# A minibinder against a low-complexity protein from Oscillatoriales

Our target was a putative low-complexity protein from Oscillatoriales, possibly a single domain of it: MDTDELLNRYREGERDFPGVDLRGCYLYRAHLPEINLAGANLTHANLGRANLNGANLSGANLTDAKLTATLLKKANLSDAVLTRANLMLAQLGQADLNRVDLQGASLWKASLNKADLMNANLSNTDCSGADLVSTSFVGANLQESDLSSANLIAADFGGANLTDAKLIGANLWNSNLYGANLHNTILPDGHHHL

Our starting point was this 94-residue minibinder: MENLTWLFKFMAKLEGKVQVLFDPDYRDGKLILFPYVIYTYKNKKGEEVEKWFLFDPKEIPVKDEKELTEEKVKEYAKEYFKELIKEIEERIKQ

Computed backbone of the complex, before any changes:
Amino acid sequence: MDTDELLNRYREGERDFPGVDLRGCYLYRAHLPEINLAGANLTHANLGRANLNGANLSGANLTDAKLTATLLKKANLSDAVLTRANLMLAQLGQADLNRVDLQGASLWKASLNKADLMNANLSNTDCSGADLVSTSFVGANLQESDLSSANLIAADFGGANLTDAKLIGANLWNSNLYGANLHNTILPDGHHHL
Amino acid sequence: MENLTWLFKFMAKLEGKVQVLFDPDYRDGKLILFPYVIYTYKNKKGEEVEKWFLFDPKEIPVKDEKELTEEKVKEYAKEYFKELIKEIEERIKQ
């Protein structure tokens, strides 16, 4: 399906596009709230500044996608693949990111307030400067992630793997670290955890 | 096209109040530079506020995507940034 076909059908009221092939599509600044793209192939798509608030992207393939400054509030991204995706400045408040694969992605200065990243793969992810207030990372893999200067107030890292992660300057007020693996983690004050 | 993944992050800062991020893409023989402009200021209550400005992307003819290095893309971004400065300043005054 090409971009113009998708936009025309959406404009006419269609919302359900599960499993569609949208590889490399150009949806920059597209207005697509609550669209159903479950299982869609969005590899290398440009969704920069798009409105996808409330969208269903569960199980979608967003490998190498551009999601810079994209609106994804309350979106369902459970089981999606976002390997190496660009989510810089993205707005993901209250999004469902359960079991998402974000390996190597950038979330620089993204907002994920109250998002659910339970069992997600955030290894080698750049989360520096991100707003992660009340975000759940229960069971998440954050190995080698960069959380420098992130706002992690009330974040839940129960059982998370933070091996080799960087937390320099992060705000961990009222966060939960019970059961987290902190081996060689750089703590907010710059000291390495043994 | 699908191989332009190394060019995601570039930041330029104007006088400490403005951050400009260029997000590059390559399509149809063109380098396309998407600007993201963030203006941070203090409102009348002294609170720090961020405001976002939308600018049209810049399209630059480039025959072969494989010749686009990170350094070349940064050079194009710096040139486009010079074109944007005046327009950014005008929007800040509004």

The site lay across the target's loops. It included the basic residues Arg29, Arg49, Lys66 and Lys109, the polar Asn46, Thr68 and Asn86, the aromatic Tyr26 and Tyr28, and a nonpolar patch around Met88, Leu89 and Trp108. Every structure and outcome here was computed, and none has been tested at the bench.

At each step, a script made one or more substitutions in the best binder so far, which I'll call the reference.

## The central strands and their surroundings

We began with Tyr36Arg/Leu54Met/Asp56Asn, and the predicted binding outlook was strongly negative. In the starting binder, Tyr36 had rested on the target's Arg49, Thr68 and Ala69, Leu54 had leaned on Arg49, and Asp56 had formed a salt bridge with Arg29. The variant could not be placed reliably. Adding a positive charge and removing a negative one beside two target arginines was a plausible cause.

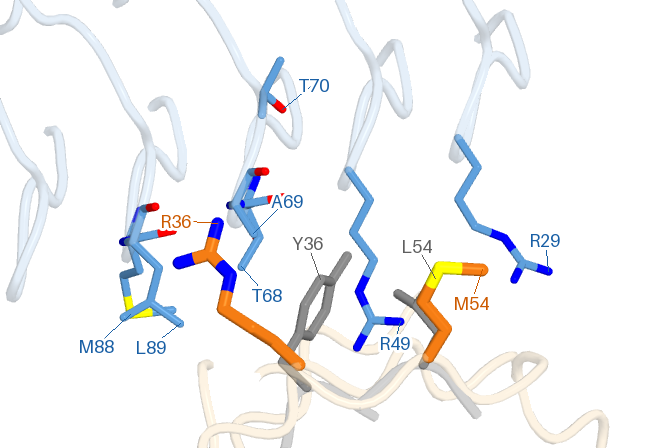
Tyr36Arg and Leu54Met are laid onto the earlier pose near the target's Arg29, Arg49, Thr68 and Ala69, with old side chains gray, new ones orange and target residues blue. Here and below, any dashes link polar atoms that lie close in one sampled model; only those that persist from model to model count as bonds in the text.

Upon Thr5Asn/Asp23His, the complex was predicted to form less readily. The binder's Thr5 had no lasting contact, but its Asp23 had paired with the target's Lys66 and hydrogen-bonded to Thr68 and Asn86. A bulkier, largely neutral ring may have fitted poorly there, though the new pose was too uncertain to tell.

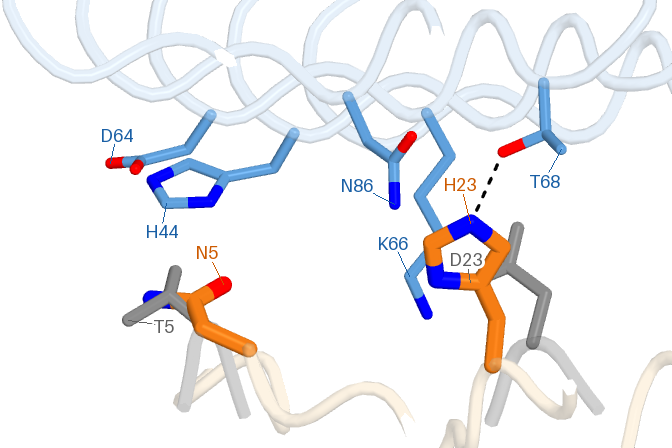
Asp23His and Thr5Asn are shown with the target's His44, Lys66, Thr68 and Asn86.

The computed effect of Phe8Tyr/Tyr36Phe on affinity was detrimental. One hydroxyl was added at binder position 8, which had no regular contact, and one was removed from the ring that had lain on the target's Arg49, Thr68 and Ala69. With no trustworthy pose, neither could be singled out. The starting design remained the reference.

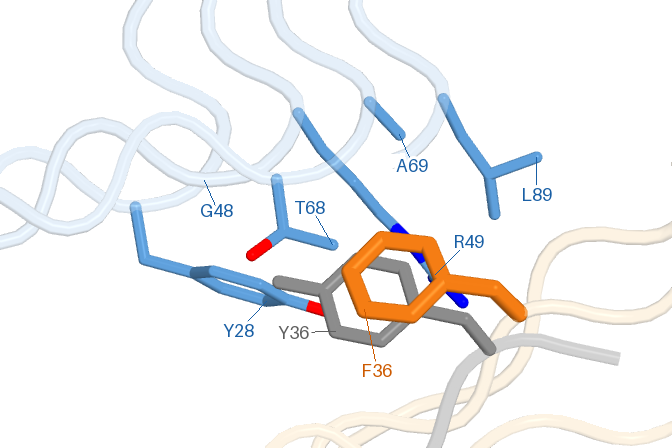
Tyr36Phe is shown with the target's Arg49, Thr68 and Ala69.

After Leu7Ile, predicted affinity for the target improved. Leucine at this first-strand position had made no consistent contact, whereas isoleucine packed against the target's Met88. Branching near the backbone suits a strand and may have helped position the binder's N-terminus, where Asn3 now hydrogen-bonded to the backbone of the target's His44, and the Leu4 backbone to its Lys66. The binder's Asp25 lost its packing on Lys66. This became the reference.

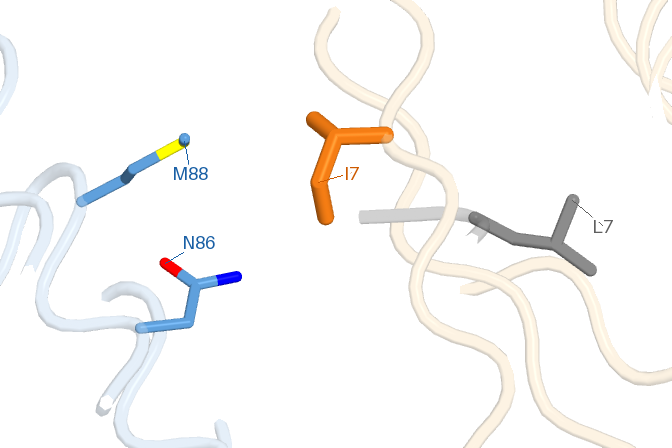
Leu7Ile is shown near the target's Asn86 and Met88, with the old binder laid onto the new pose.

## The flanks, from the target's Arg29 to its His44

Next came Asp25Glu/Leu54Asp, and modelled affinity rose sharply. The binder's Asp25 had only grazed the target's Asn46, but the longer glutamate hydrogen-bonded to it and lay along Lys66. At binder position 54, aspartate kept leucine's packing on the target's Arg49 and added salt bridges to both Arg29 and Arg49. The Leu4 backbone bond disappeared. Each substitution offered a sensible explanation, and both were carried forward.

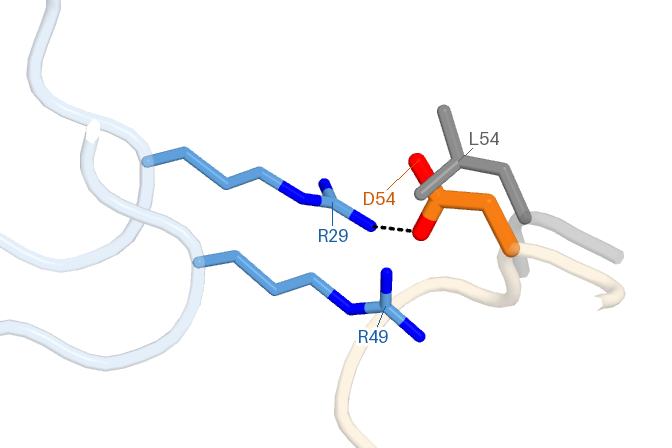
Leu54Asp is shown with the target's Arg29 and Arg49.

For Asn3Glu/Arg27Asp, the computed binding outlook was decidedly negative. The binder's Arg27 had hydrogen-bonded to the backbone of the target's Gly24 and packed on Tyr26, and the short aspartate did neither. Glu3 still hydrogen-bonded to the target's His44 but gave up asparagine's packing on Lys66. A new salt bridge from the binder's Glu25 to Lys66 did not make up the difference. Acidity alone was apparently not enough, even at such a basic site.

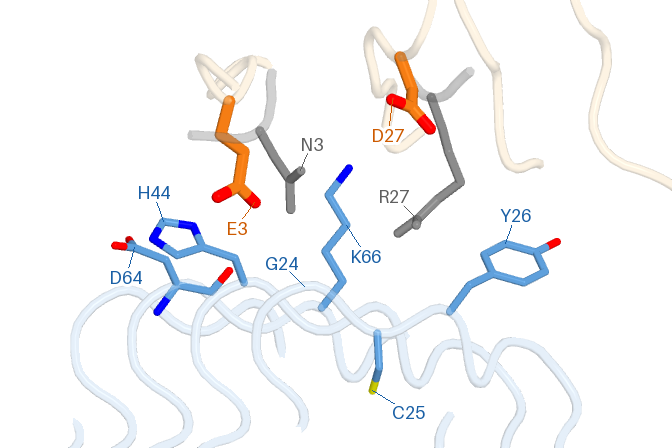
Asn3Glu and Arg27Asp are shown with the target's Gly24, Tyr26, His44 and Lys66.

Upon Asn3Tyr/Lys9Val/Phe34Trp, the modelled complex formed far less readily. Tyr3 lost asparagine's hydrogen bond to the target's His44, and Val9 no longer reached the target's Trp108. Trp34 kept phenylalanine's contacts with the target's Tyr26 and Tyr28 and extended to Asn46. New contacts appeared around those tyrosines, but the binder's Glu25 lost its bond to Asn46, and its Pro24 backbone lost one to Lys66. The larger ring may have disturbed these neighbours, though it was never tested alone.

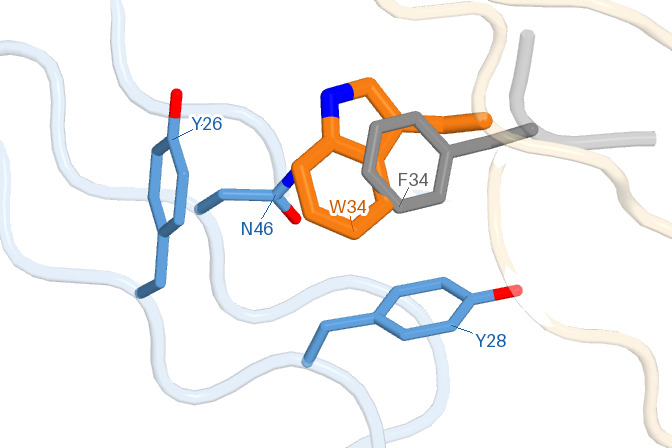
Phe34Trp is shown with the target's Tyr26, Tyr28 and Asn46.

The expected effect of Glu2Ile/Asp54Met/Phe55Leu on affinity was severely detrimental. Met54 still packed on the target's Arg49, but both of aspartate's salt bridges were gone, which was probably the main cost. The backbone hydrogen bond at binder position 55 switched from the target's Arg29 to Arg49, and position 2 lost a faint touch on His44. The reference stayed as it was.

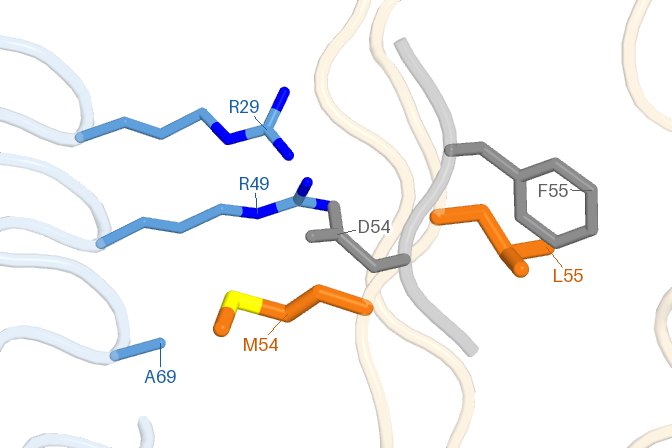
Asp54Met and Phe55Leu are shown with the target's Arg29, Arg49 and Ala69.

## Around the target's Leu89 and Trp108

After Gln19Phe/Asp23Thr/Trp52Met, predicted affinity improved. The binder's Gln19 had scarcely met the target's Trp108, and phenylalanine now packed against it, a natural pairing of aromatic rings. Thr23 gave up aspartate's salt bridge to the target's Lys66 and its hydrogen bonds to Thr68 and Asn86, while the binder's Glu25 took over the pairing with Lys66. Met52 touched the target's Leu89 more lightly than tryptophan had, and the binder's Lys9 and Leu21 eased off Trp108. The credit could not be divided, but Asp23 was evidently dispensable in this setting. All three entered the reference.

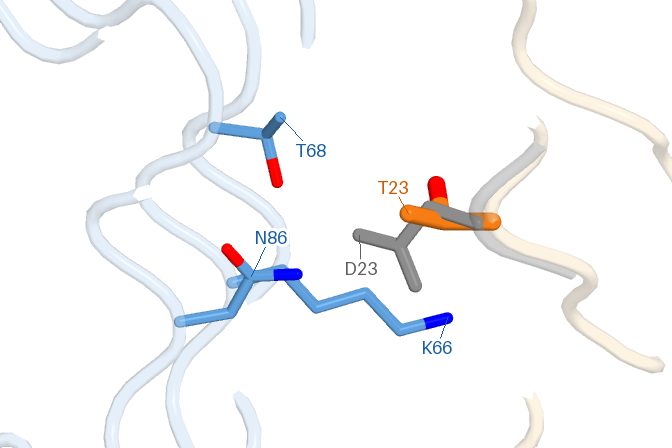
Asp23Thr is shown with the target's Lys66, Thr68 and Asn86.

With Asn3Lys/Glu15Gly/Ile38Ala, the binder's modelled affinity fell. Its positions 3 and 15 had no persistent target contact before or after. Its Ile38, however, had packed on the target's Leu89 and Lys109, and alanine was too short to reach either.

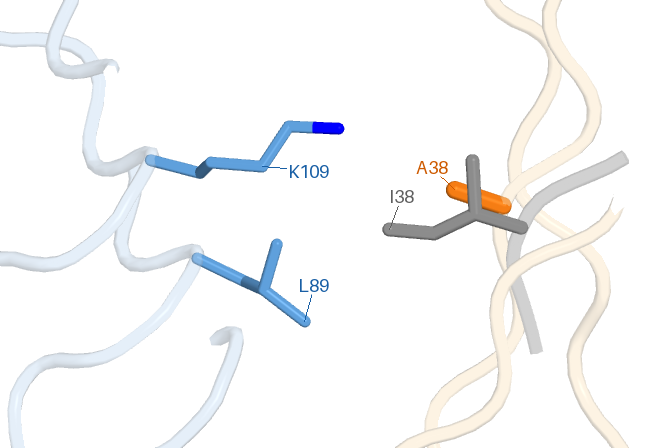
Ile38Ala is shown with the target's Leu89 and Lys109.

For Asn3Lys/Ile38Ala, with Glu15 left in place, the predicted binding outlook was negative too, so the glycine was not needed for the decline. Again the packing on the target's Leu89 and Lys109 vanished. Shortening the binder's Ile38 was the likelier cause, although Lys3 could not be ruled out.

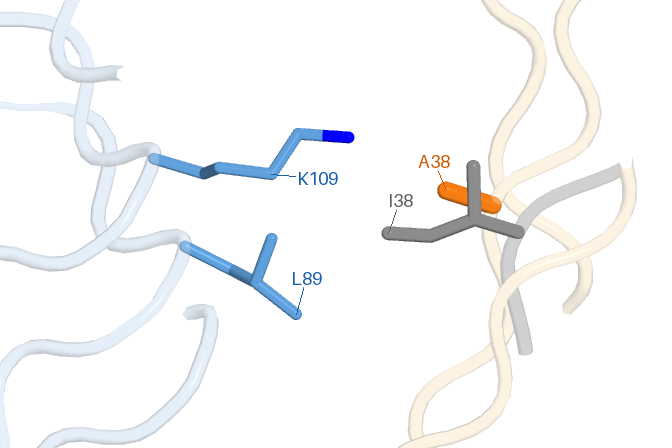
Ile38Ala, from the two-substitution variant, is shown beside the target's Leu89 and Lys109.

Upon Lys9Trp/Asp54Gln, the complex was expected to form less readily. Where lysine had only brushed the target's Trp108, Trp9 packed on both Met88 and Trp108. Gln54 stayed against the target's Arg49 but lost both salt bridges, and the binder's Phe53 lost its backbone bond to Arg49. Neither glutamine nor methionine had replaced aspartate successfully, suggesting that the charge at position 54 mattered.

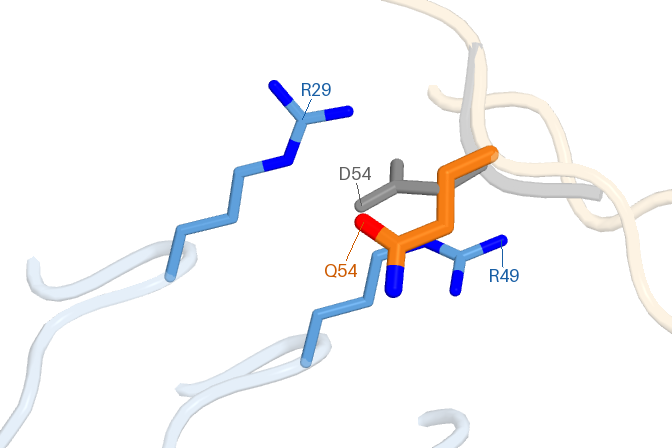
Asp54Gln is shown with the target's Arg29 and Arg49.

## The target's Lys66 and the binder's N-terminus

The computed effect of Glu25Phe on affinity was strongly detrimental. The ring packed on the target's Tyr26, Asn46 and Lys66, but could not replace glutamate's hydrogen bond to Asn46 or its salt bridge to Lys66. The binder's Pro24 and Arg27 lost their hydrogen bonds too, although Leu4 regained one. This lone substitution argued that a well-placed carboxylate was worth more here than broad packing.

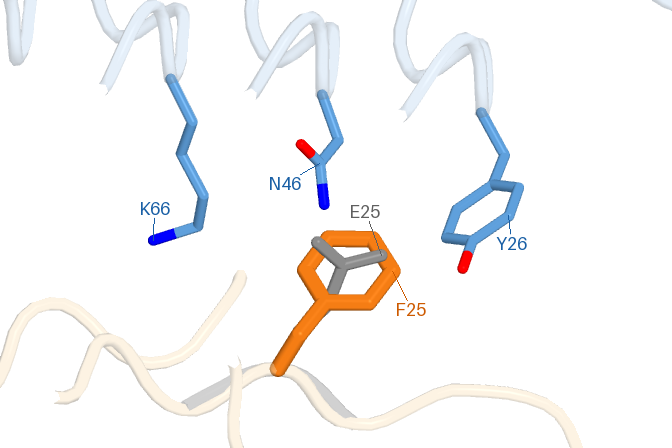
Glu25Phe is shown with the target's Tyr26, Asn46 and Lys66.

After Trp6Phe, predicted affinity improved. Neither ring made a sustained contact with the target, so the effect was presumably indirect. The smaller one may have let the N-terminus settle differently: the binder's Glu2 now packed on and hydrogen-bonded to the target's His44, and its Thr5 hydrogen-bonded to Asn86. The binder's Ile7 came off the target's Met88. This variant became the reference.

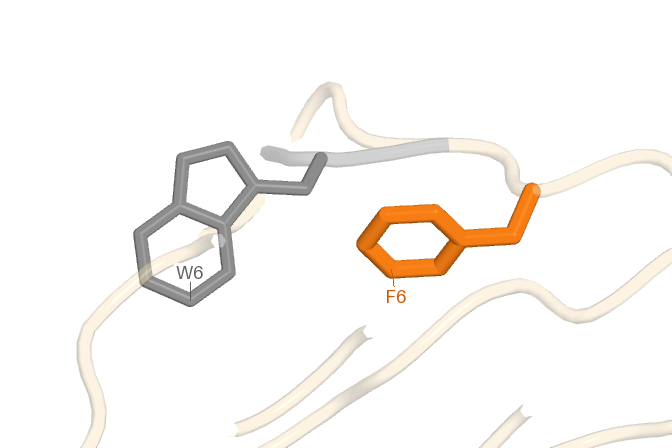
Trp6Phe is shown with the old binder laid onto the new pose, with no target residue near enough to draw.

Through Thr23Trp, modelled affinity fell steeply. Threonine had rested on the target's Lys66, and tryptophan spread across Lys66, Thr68 and Asn86. Meanwhile the binder's Glu2 lost its hold on the target's His44, and its Thr5 lost the bond to Asn86. The bulky ring probably crowded out the N-terminus, which was consistent with the poor showing of the earlier histidine variant.

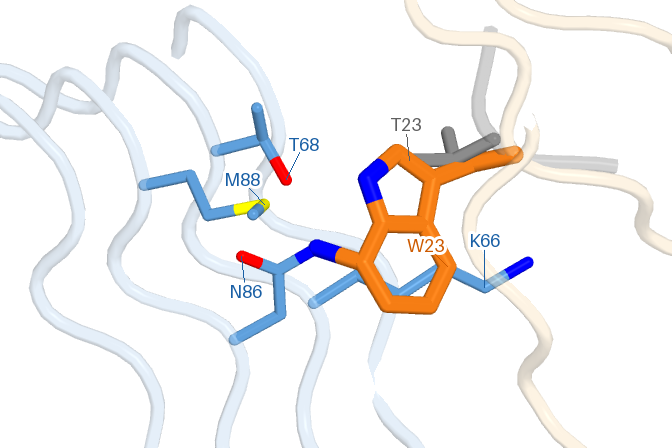
Thr23Trp is shown with the target's Lys66, Thr68, Asn86 and Met88.

For Glu2Lys/Phe19Tyr, the predicted binding outlook was about neutral. Tyr19 packed on the target's Trp108 as phenylalanine had. Lys2 lost glutamate's contacts with the target's His44, but also removed a negative charge from beside Asp64, and the binder's Asn3 gained hydrogen bonds to the backbone of the target's Asp64 and Arg84. These changes may have cancelled out, and the reference was retained.

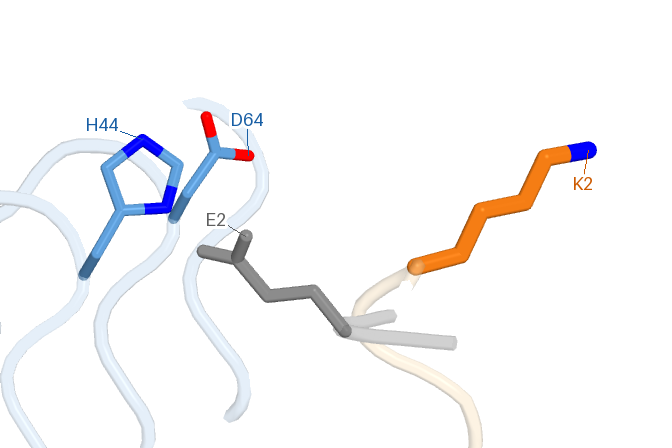
Glu2Lys is shown with the target's His44 and Asp64.

## What this target wants from a binder

The best design carried Trp6Phe/Leu7Ile/Gln19Phe/Asp23Thr/Asp25Glu/Trp52Met/Leu54Asp. It was predicted to bind far better than the start, with a confidently modelled interface.

Its sequence was: MENLTFIFKFMAKLEGKVFVLFTPEYRDGKLILFPYVIYTYKNKKGEEVEKMFDFDPKEIPVKDEKELTEEKVKEYAKEYFKELIKEIEERIKQ

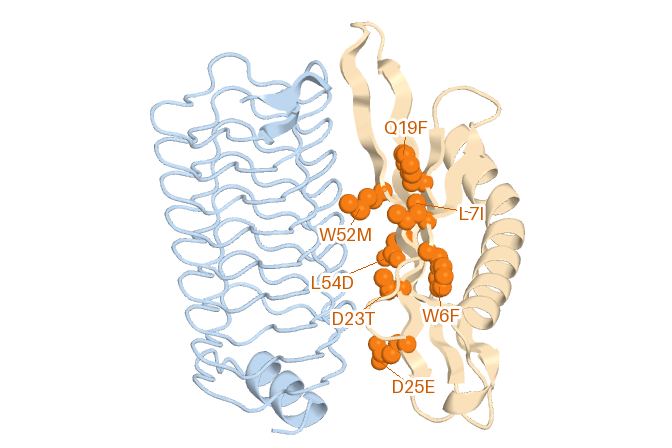
The whole final complex is shown with the target pale blue, the binder pale orange, and side chains that differ from the start as orange spheres.

Above all, the predictions favored acidic side chains in specific places. The binder's Asp54 paired with the target's Arg29 and Arg49, and its Glu25 reached Asn46 and Lys66. The binder's Asp56 and Glu50 added salt bridges to Arg29 and Lys109, respectively. At binder position 27, the favored designs kept an arginine, long enough to reach the target's Gly24 and Tyr26.

They also favored aromatic and nonpolar packing. Phenylalanine or tyrosine at binder position 19 met the target's Trp108, while the binder's Leu21, Ile38 and Met52 covered the patch around Met88 and Leu89. The binder's Phe34 lay on the target's Tyr26 and Tyr28, and its Tyr36 on Arg49, Thr68 and Ala69. In the first strand, Phe6 and Ile7 each helped, probably by positioning the N-terminus.

The predictions argued against a neutral residue at binder position 54, phenylalanine at 25, a bulky ring at 23 and, less directly, alanine at 38. Extra packing was a poor trade wherever it came at the expense of those well-placed salt bridges at 25 and 54.